# Side-chain requirements for binding a Brevibacillus Ig-like domain

A helical binder that meets a surface of strands and loops has to cover exposed nonpolar side chains while giving partners to the polar groups it shields from water. Here that problem was posed by an Ig-like domain-containing protein from Brevibacillus, paired with a 69-residue minibinder. All structures and outcomes below were computed, and none was measured experimentally.

Target sequence: MLQTPLSFVNSPYDFSNSFTDPDGDPLTYSIAILDSSIGEVSINSITGVATFKPLKVGETTVTITANDGISGKASYSFTFKVFE

Starting binder sequence: MSYEDYLVELGKKYSNFSEDVIRELAKKAIAAAAKSKGKFASDEEYIDYLAFHFFNFIGDEEERRRRAQ

This is the structural model for those sequences.
Amino acid sequence: MLQTPLSFVNSPYDFSNSFTDPDGDPLTYSIAILDSSIGEVSINSITGVATFKPLKVGETTVTITANDGISGKASYSFTFKVFE
Amino acid sequence: MSYEDYLVELGKKYSNFSEDVIRELAKKAIAAAAKSKGKFASDEEYIDYLAFHFFNFIGDEEERRRRAQ
Repeated sequence: MLQTPLSFVNSPYDFSNSFTDPDGDPLTYSIAILDSSIGEVSINSITGVATFKPLKVGETTVTITANDGISGKASYSFTFKVFE
Repeated sequence: MSYEDYLVELGKKYSNFSEDVIRELAKKAIAAAAKSKGKFASDEEYIDYLAFHFFNFIGDEEERRRRAQ
């Protein structure tokens, strides 16, 4: 679970270490948030560095996807929590 | 101010743990974030990444203690 206080403006997170490609192919990244009223999220598709912007106290699901550009695609879902 | 001391101040503000516990979690966050050093556009962004790891460790410790009750 990832969490950050509402008072923080933007919280970066490096997801590049969360995925490995056994063939060493470059990975590209995408990210989605189920309830965008809790926060905004974006990711640099090349570096895997995301930015989380907390908007409201609560919890939601975030899904990150890494793609090797061939047929390999991995997704991971986790809770993002905003607290006071 | 050092990264550790900065995170300890955040932990005092955002948790009810003792300073000793907060400092141990801060050290864990610094070690975890070090794998990504140089991947951020600025020192400010890296410091915010340290804080994010730290809040994740704070949450994990809260959950661990809740399970031990």

Initially, binder helix 3 lay across target L2, Q3, P5, F8, P12 and Y13. Helix 1 approached P5, S7, F8 and F83, while helix 2 and the following loop made polar contacts with D14, S16 and N17. Each variant was made by editing the reference, the best binder up to that point, and was compared with it.

## Helix 3 and the target strands

With E to T at position 45, predicted binding was weaker. Binder E45 had rested against target P12, but the variant could not be placed reliably on the target. Threonine's branching near the backbone may have unsettled helix 3.

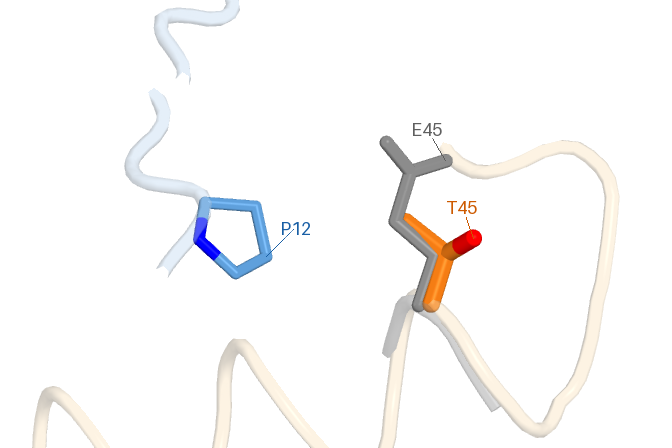
The edit E to T at position 45 beside target P12, with the old side chain gray, the new one orange and target residues blue. These views use one predicted model apiece and draw its polar contacts as dashes; some don't hold up in repeat predictions, and the text doesn't count them.

Y to Q at position 49, together with F to M at position 55, came out ahead in the prediction and became the reference. Binder Q49 kept target P12 but gave up the tyrosine's contacts with Y13 and D14. Binder M55 retained target Q3, P5 and F8, including a hydrogen bond from its own backbone to Q3, and lost F83. Slimmer, flexible side chains may have let the helix seat better, though neither edit was tested alone.

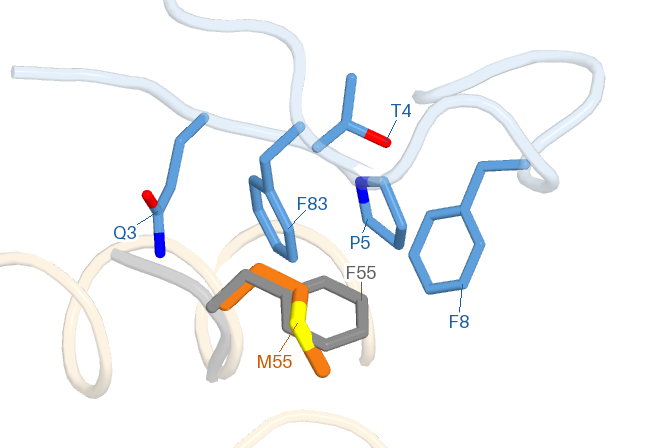
F to M at position 55, with target Q3, T4, P5, F8 and F83.

D to A at position 48 left predicted binding about the same, and the reference stood. Alanine met target P12 as aspartate had, suggesting that the carboxylate contributed little.

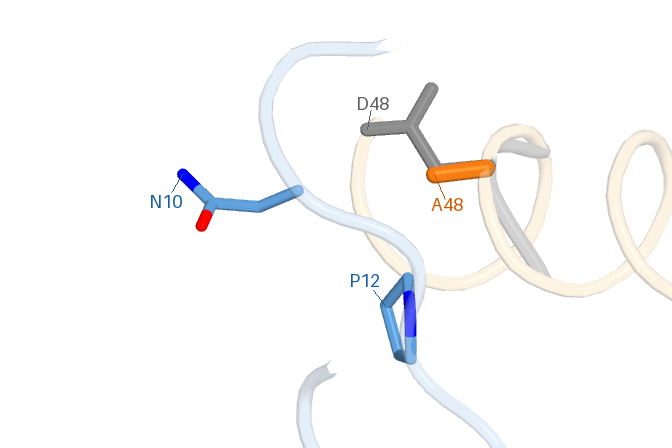
D to A at position 48, with target N10 and P12.

I to F at position 58 was predicted to destabilize the complex greatly. Both side chains only grazed target Q3, and binder Q49 gained contact with target Y13. These contacts did not explain the loss.

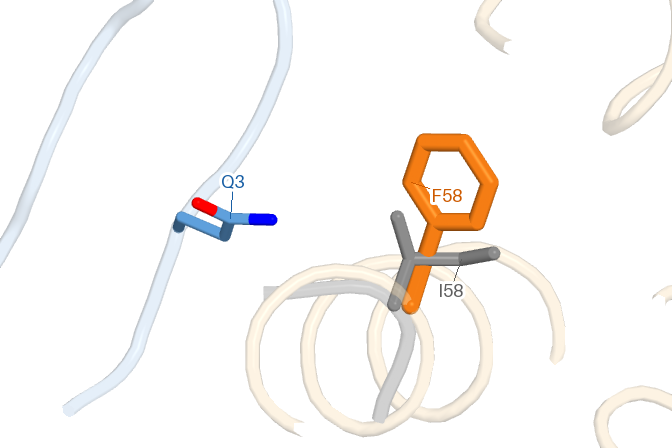
I to F at position 58, with target Q3.

The variant with F to W at position 52 came out far behind in the prediction. Binder F52 had nestled among target L2, Q3, T4, S11, Y13, F52 and F80, whereas tryptophan yielded no dependable arrangement of the complex. The larger indole probably exceeded the available space.

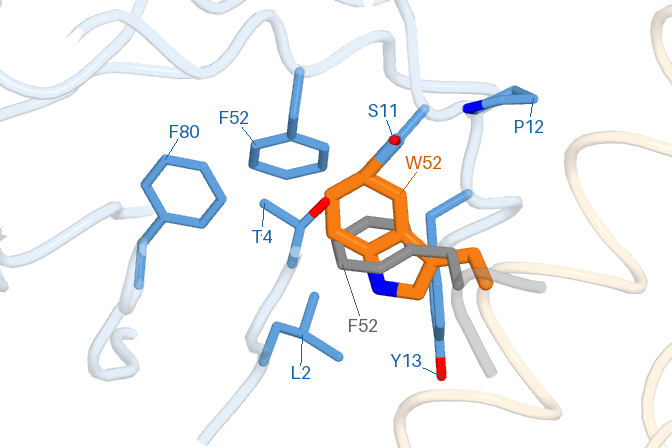
F to W at position 52, with target L2, T4, S11, P12, Y13, F52 and F80.

## Around target F8, P12 and the N-terminus

Predicted binding was weaker after L to R at position 10. In helix 1, arginine lay against target F8, which leucine had only brushed in the reference, and binder Q49 reached target Y13. The cost of placing a charge in nonpolar surroundings may have outweighed the added contact.

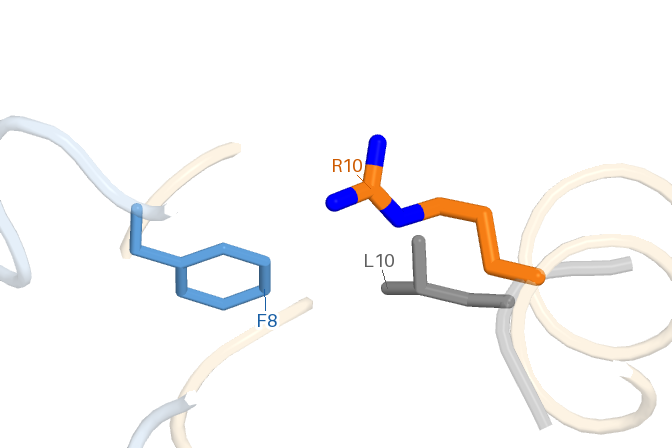
L to R at position 10, with target F8.

D to L at position 48 came out roughly level in the prediction and was not retained. Leucine kept the contact with target P12, and binder Q49 again met target Y13. Extra hydrophobic bulk apparently offered no advantage here.

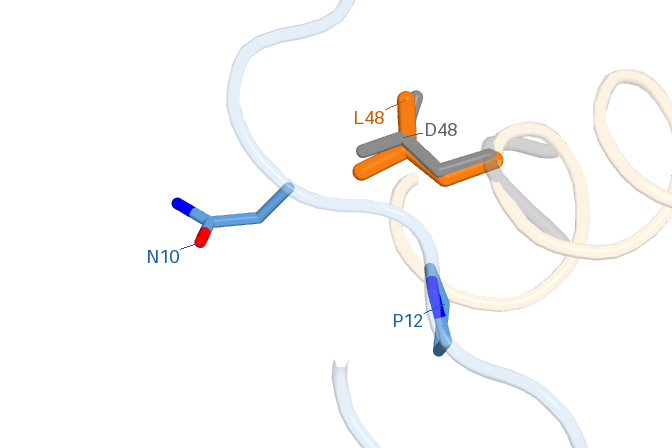
D to L at position 48, with target N10 and P12.

D to E at position 60 was predicted to stabilize the complex, and this variant became the reference. Aspartate had lightly touched target M1, while glutamate made no lasting target contact. Glutamate favors helices more than aspartate does, so the benefit may have arisen within helix 3.

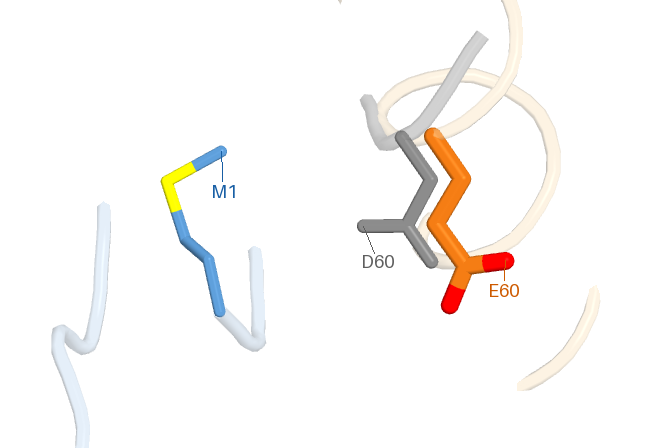
D to E at position 60, with target M1.

F to L at position 52 made predicted binding much weaker. Leucine kept target L2, S11 and Y13 but lost Q3, T4, F52 and F80. Binder Q49 gained target Y13 and a hydrogen bond to the D14 backbone, which evidently could not compensate for what seemed an underfilled pocket.

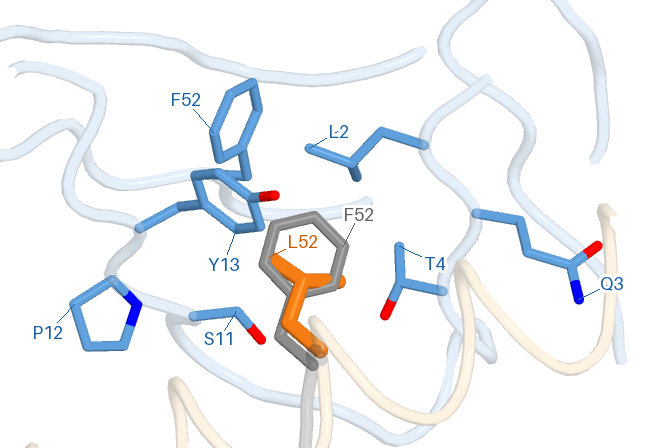
F to L at position 52, with target L2, Q3, T4, S11, P12, Y13 and F52.

Combining E to W at position 45 with A to I at position 51 put the variant far behind in the prediction. Binder E45 had skimmed target P12 and binder A51 had sat against target F8, but the variant's placement was uncertain. Either larger side chain could have crowded the interface.

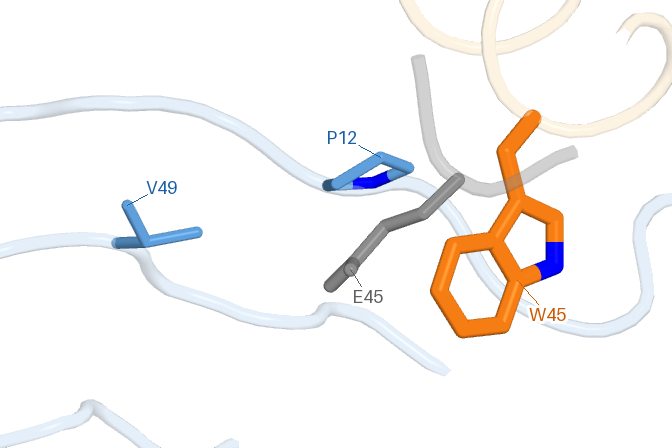
E to W at position 45, with target P12 and V49.

## The flanking helices and their surroundings

S to I at position 36, paired with M to Y at position 55, was predicted to destabilize the complex severely. Binder S36 had hydrogen-bonded to target D14, and binder M55 had covered target P5 and F8. No trustworthy binding geometry emerged. Losing the serine hydroxyl or introducing a rigid phenol could each have been responsible.

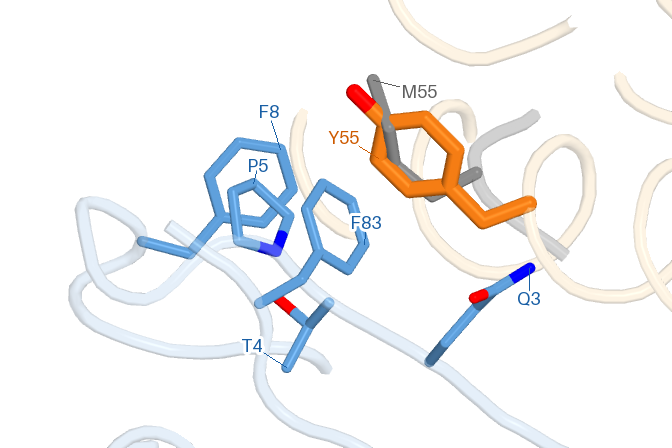
M to Y at position 55, with target Q3, T4, P5, F8 and F83.

With Y to T at position 14, predicted binding was far weaker. The tyrosine in helix 1 had lain against target P5 and F83 and hydrogen-bonded to S7. Threonine, presumably too short despite its hydroxyl, kept none of these contacts. Binder Q49 again engaged target Y13 and the D14 backbone.

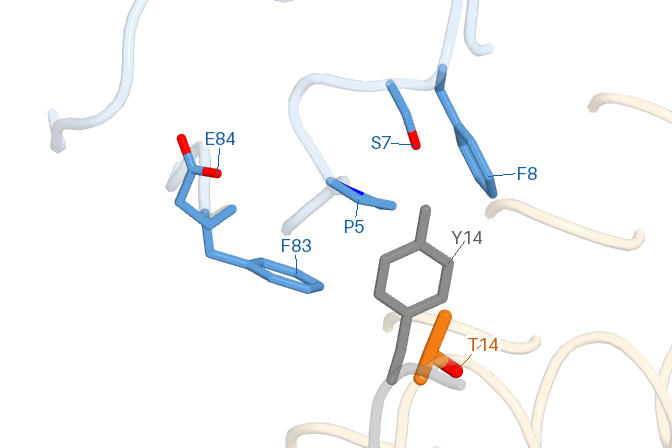
Y to T at position 14, with target P5, S7, F8, F83 and E84.

A to E at position 34 gave stronger predicted binding and was carried into the reference. Neither side chain made persistent contact with the target, so the gain was probably indirect, perhaps through favorable charge interactions within the binder.

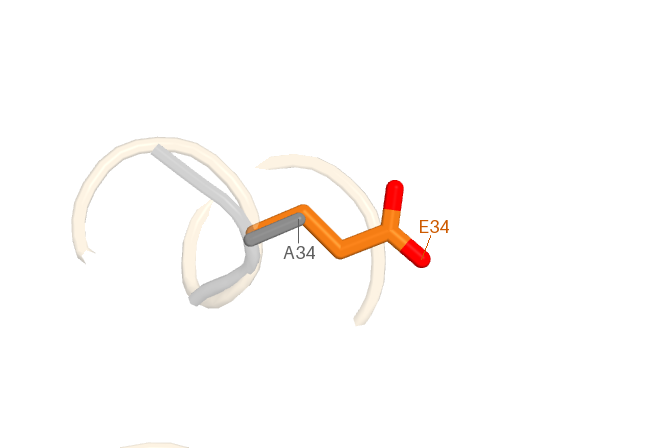
A to E at position 34, with no target residue close enough to be drawn.

The variant carrying I to S at position 58 came out behind in the prediction. Serine lost isoleucine's glancing contact with target Q3, while binder E45 settled against target P12. Since phenylalanine had also fared poorly here, isoleucine's size and shape may have supported the binder's own fold.

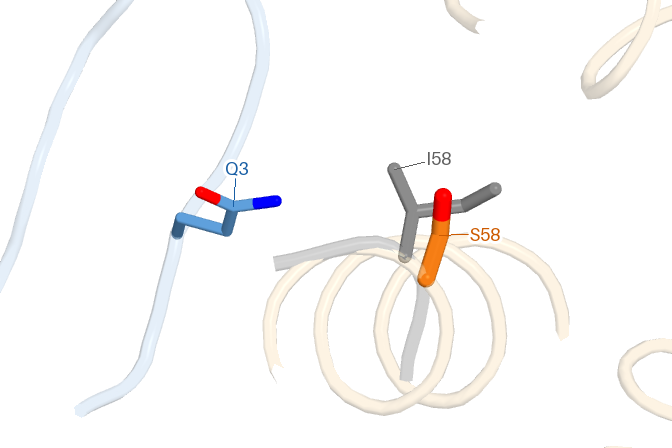
I to S at position 58, with target Q3.

## The binder loop and the middle of helix 3

F to I at position 40, made together with E to Q at position 62, left predicted binding much weaker. In the loop, binder F40 had bridged target P12 and V49, whereas isoleucine reached only V49. Binder Q62 lost glutamate's slight contact with target Q3, and the hydrogen bond from the binder K35 backbone to target N17 disappeared. Uncovering P12 was a plausible cause, but the edits' effects could not be separated.

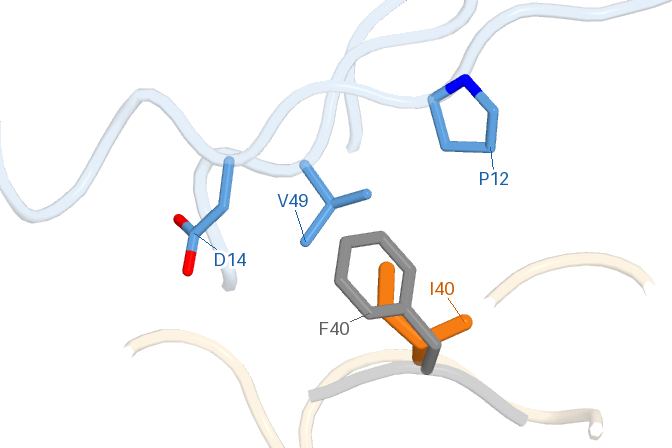
F to I at position 40, with target P12, D14 and V49.

D to G at position 48 was predicted to destabilize the complex strongly. Glycine scarcely reached target P12. Binder F52 exchanged target T4 for F80, and binder Q49 gained target Y13 and the hydrogen bond to the D14 backbone. Because alanine and leucine had been tolerated, the position probably needed at least a methyl group, to meet P12 or to steady the helix.

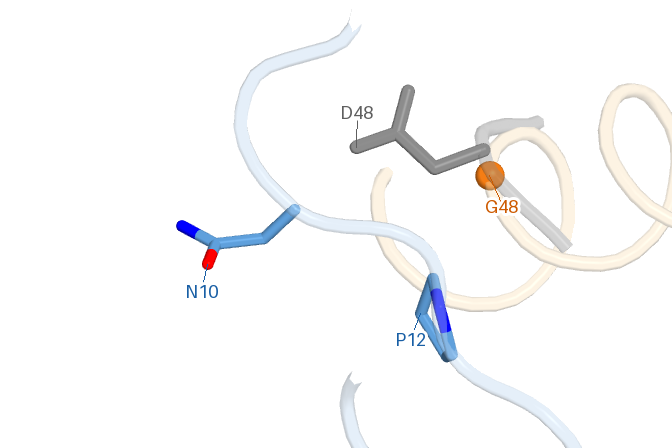
D to G at position 48, with target N10 and P12.

F to M at position 52 came out far behind in the prediction. Methionine retained target L2, S11, Y13 and F52 but lost Q3 and T4, and binder L10 lost target F8. Binder Q49 once more reached target Y13 and the D14 backbone. As with leucine and tryptophan, the result suggested a pocket matched to a flat phenyl ring.

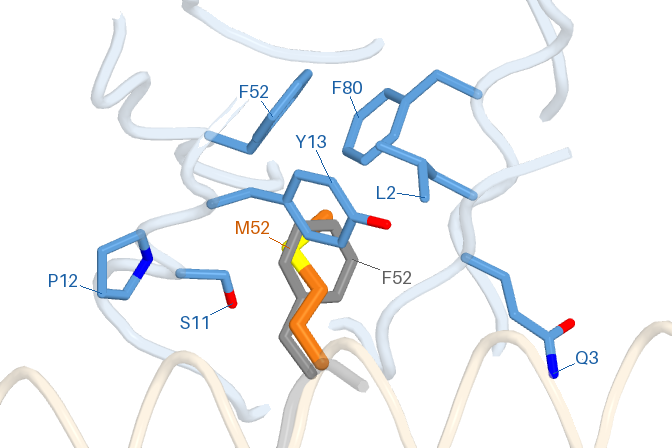
F to M at position 52, with target L2, Q3, S11, P12, Y13, F52 and F80.

## What the target favored

The best design carried Y to Q at position 49, F to M at position 55, D to E at position 60 and A to E at position 34. It came out far ahead of the start in the prediction, with a confidently modelled interface.

Final binder sequence: MSYEDYLVELGKKYSNFSEDVIRELAKKAIAAAEKSKGKFASDEEYIDQLAFHFMNFIGEEEERRRRAQ

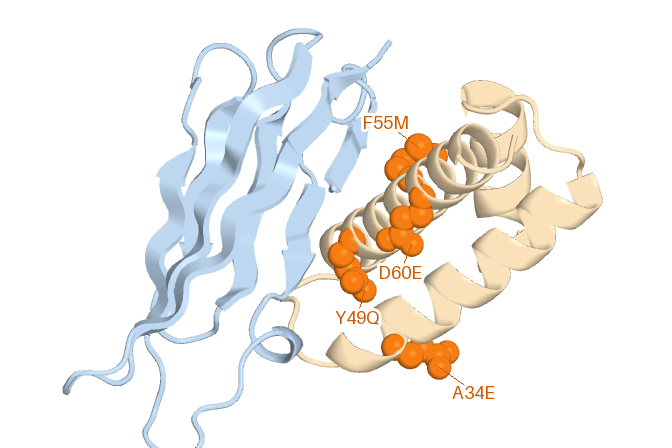
The whole final complex, with the target pale blue, the binder pale orange and side chains that differ from the start as orange spheres.

The predictions favored phenylalanine at binder position 52, amid target L2, T4, Y13 and F52, and tyrosine at position 14, spanning target P5, S7 and F83. They also supported leucine at position 10 beside target F8 and isoleucine at position 58. Position 48 accepted aspartate, alanine or leucine against target P12, and glutamate was preferred at positions 34 and 60, without steady target contact.

Evidence for binder F40 over target P12 and V49, S36 against target D14, a small A51 beside target F8, and the Q49 and M55 pair came from combined edits and was less certain. Binder K39 formed a salt bridge with target D14, H53 met target Y13, and N56 hydrogen-bonded to the target Q3 backbone, but these positions were never varied.

Overall, the predictions favored preserving the fitted aromatic contacts and their polar border. They disfavored tryptophan, leucine or methionine at binder position 52, threonine at 14 or 45, arginine at 10, glycine at 48, and phenylalanine or serine at 58.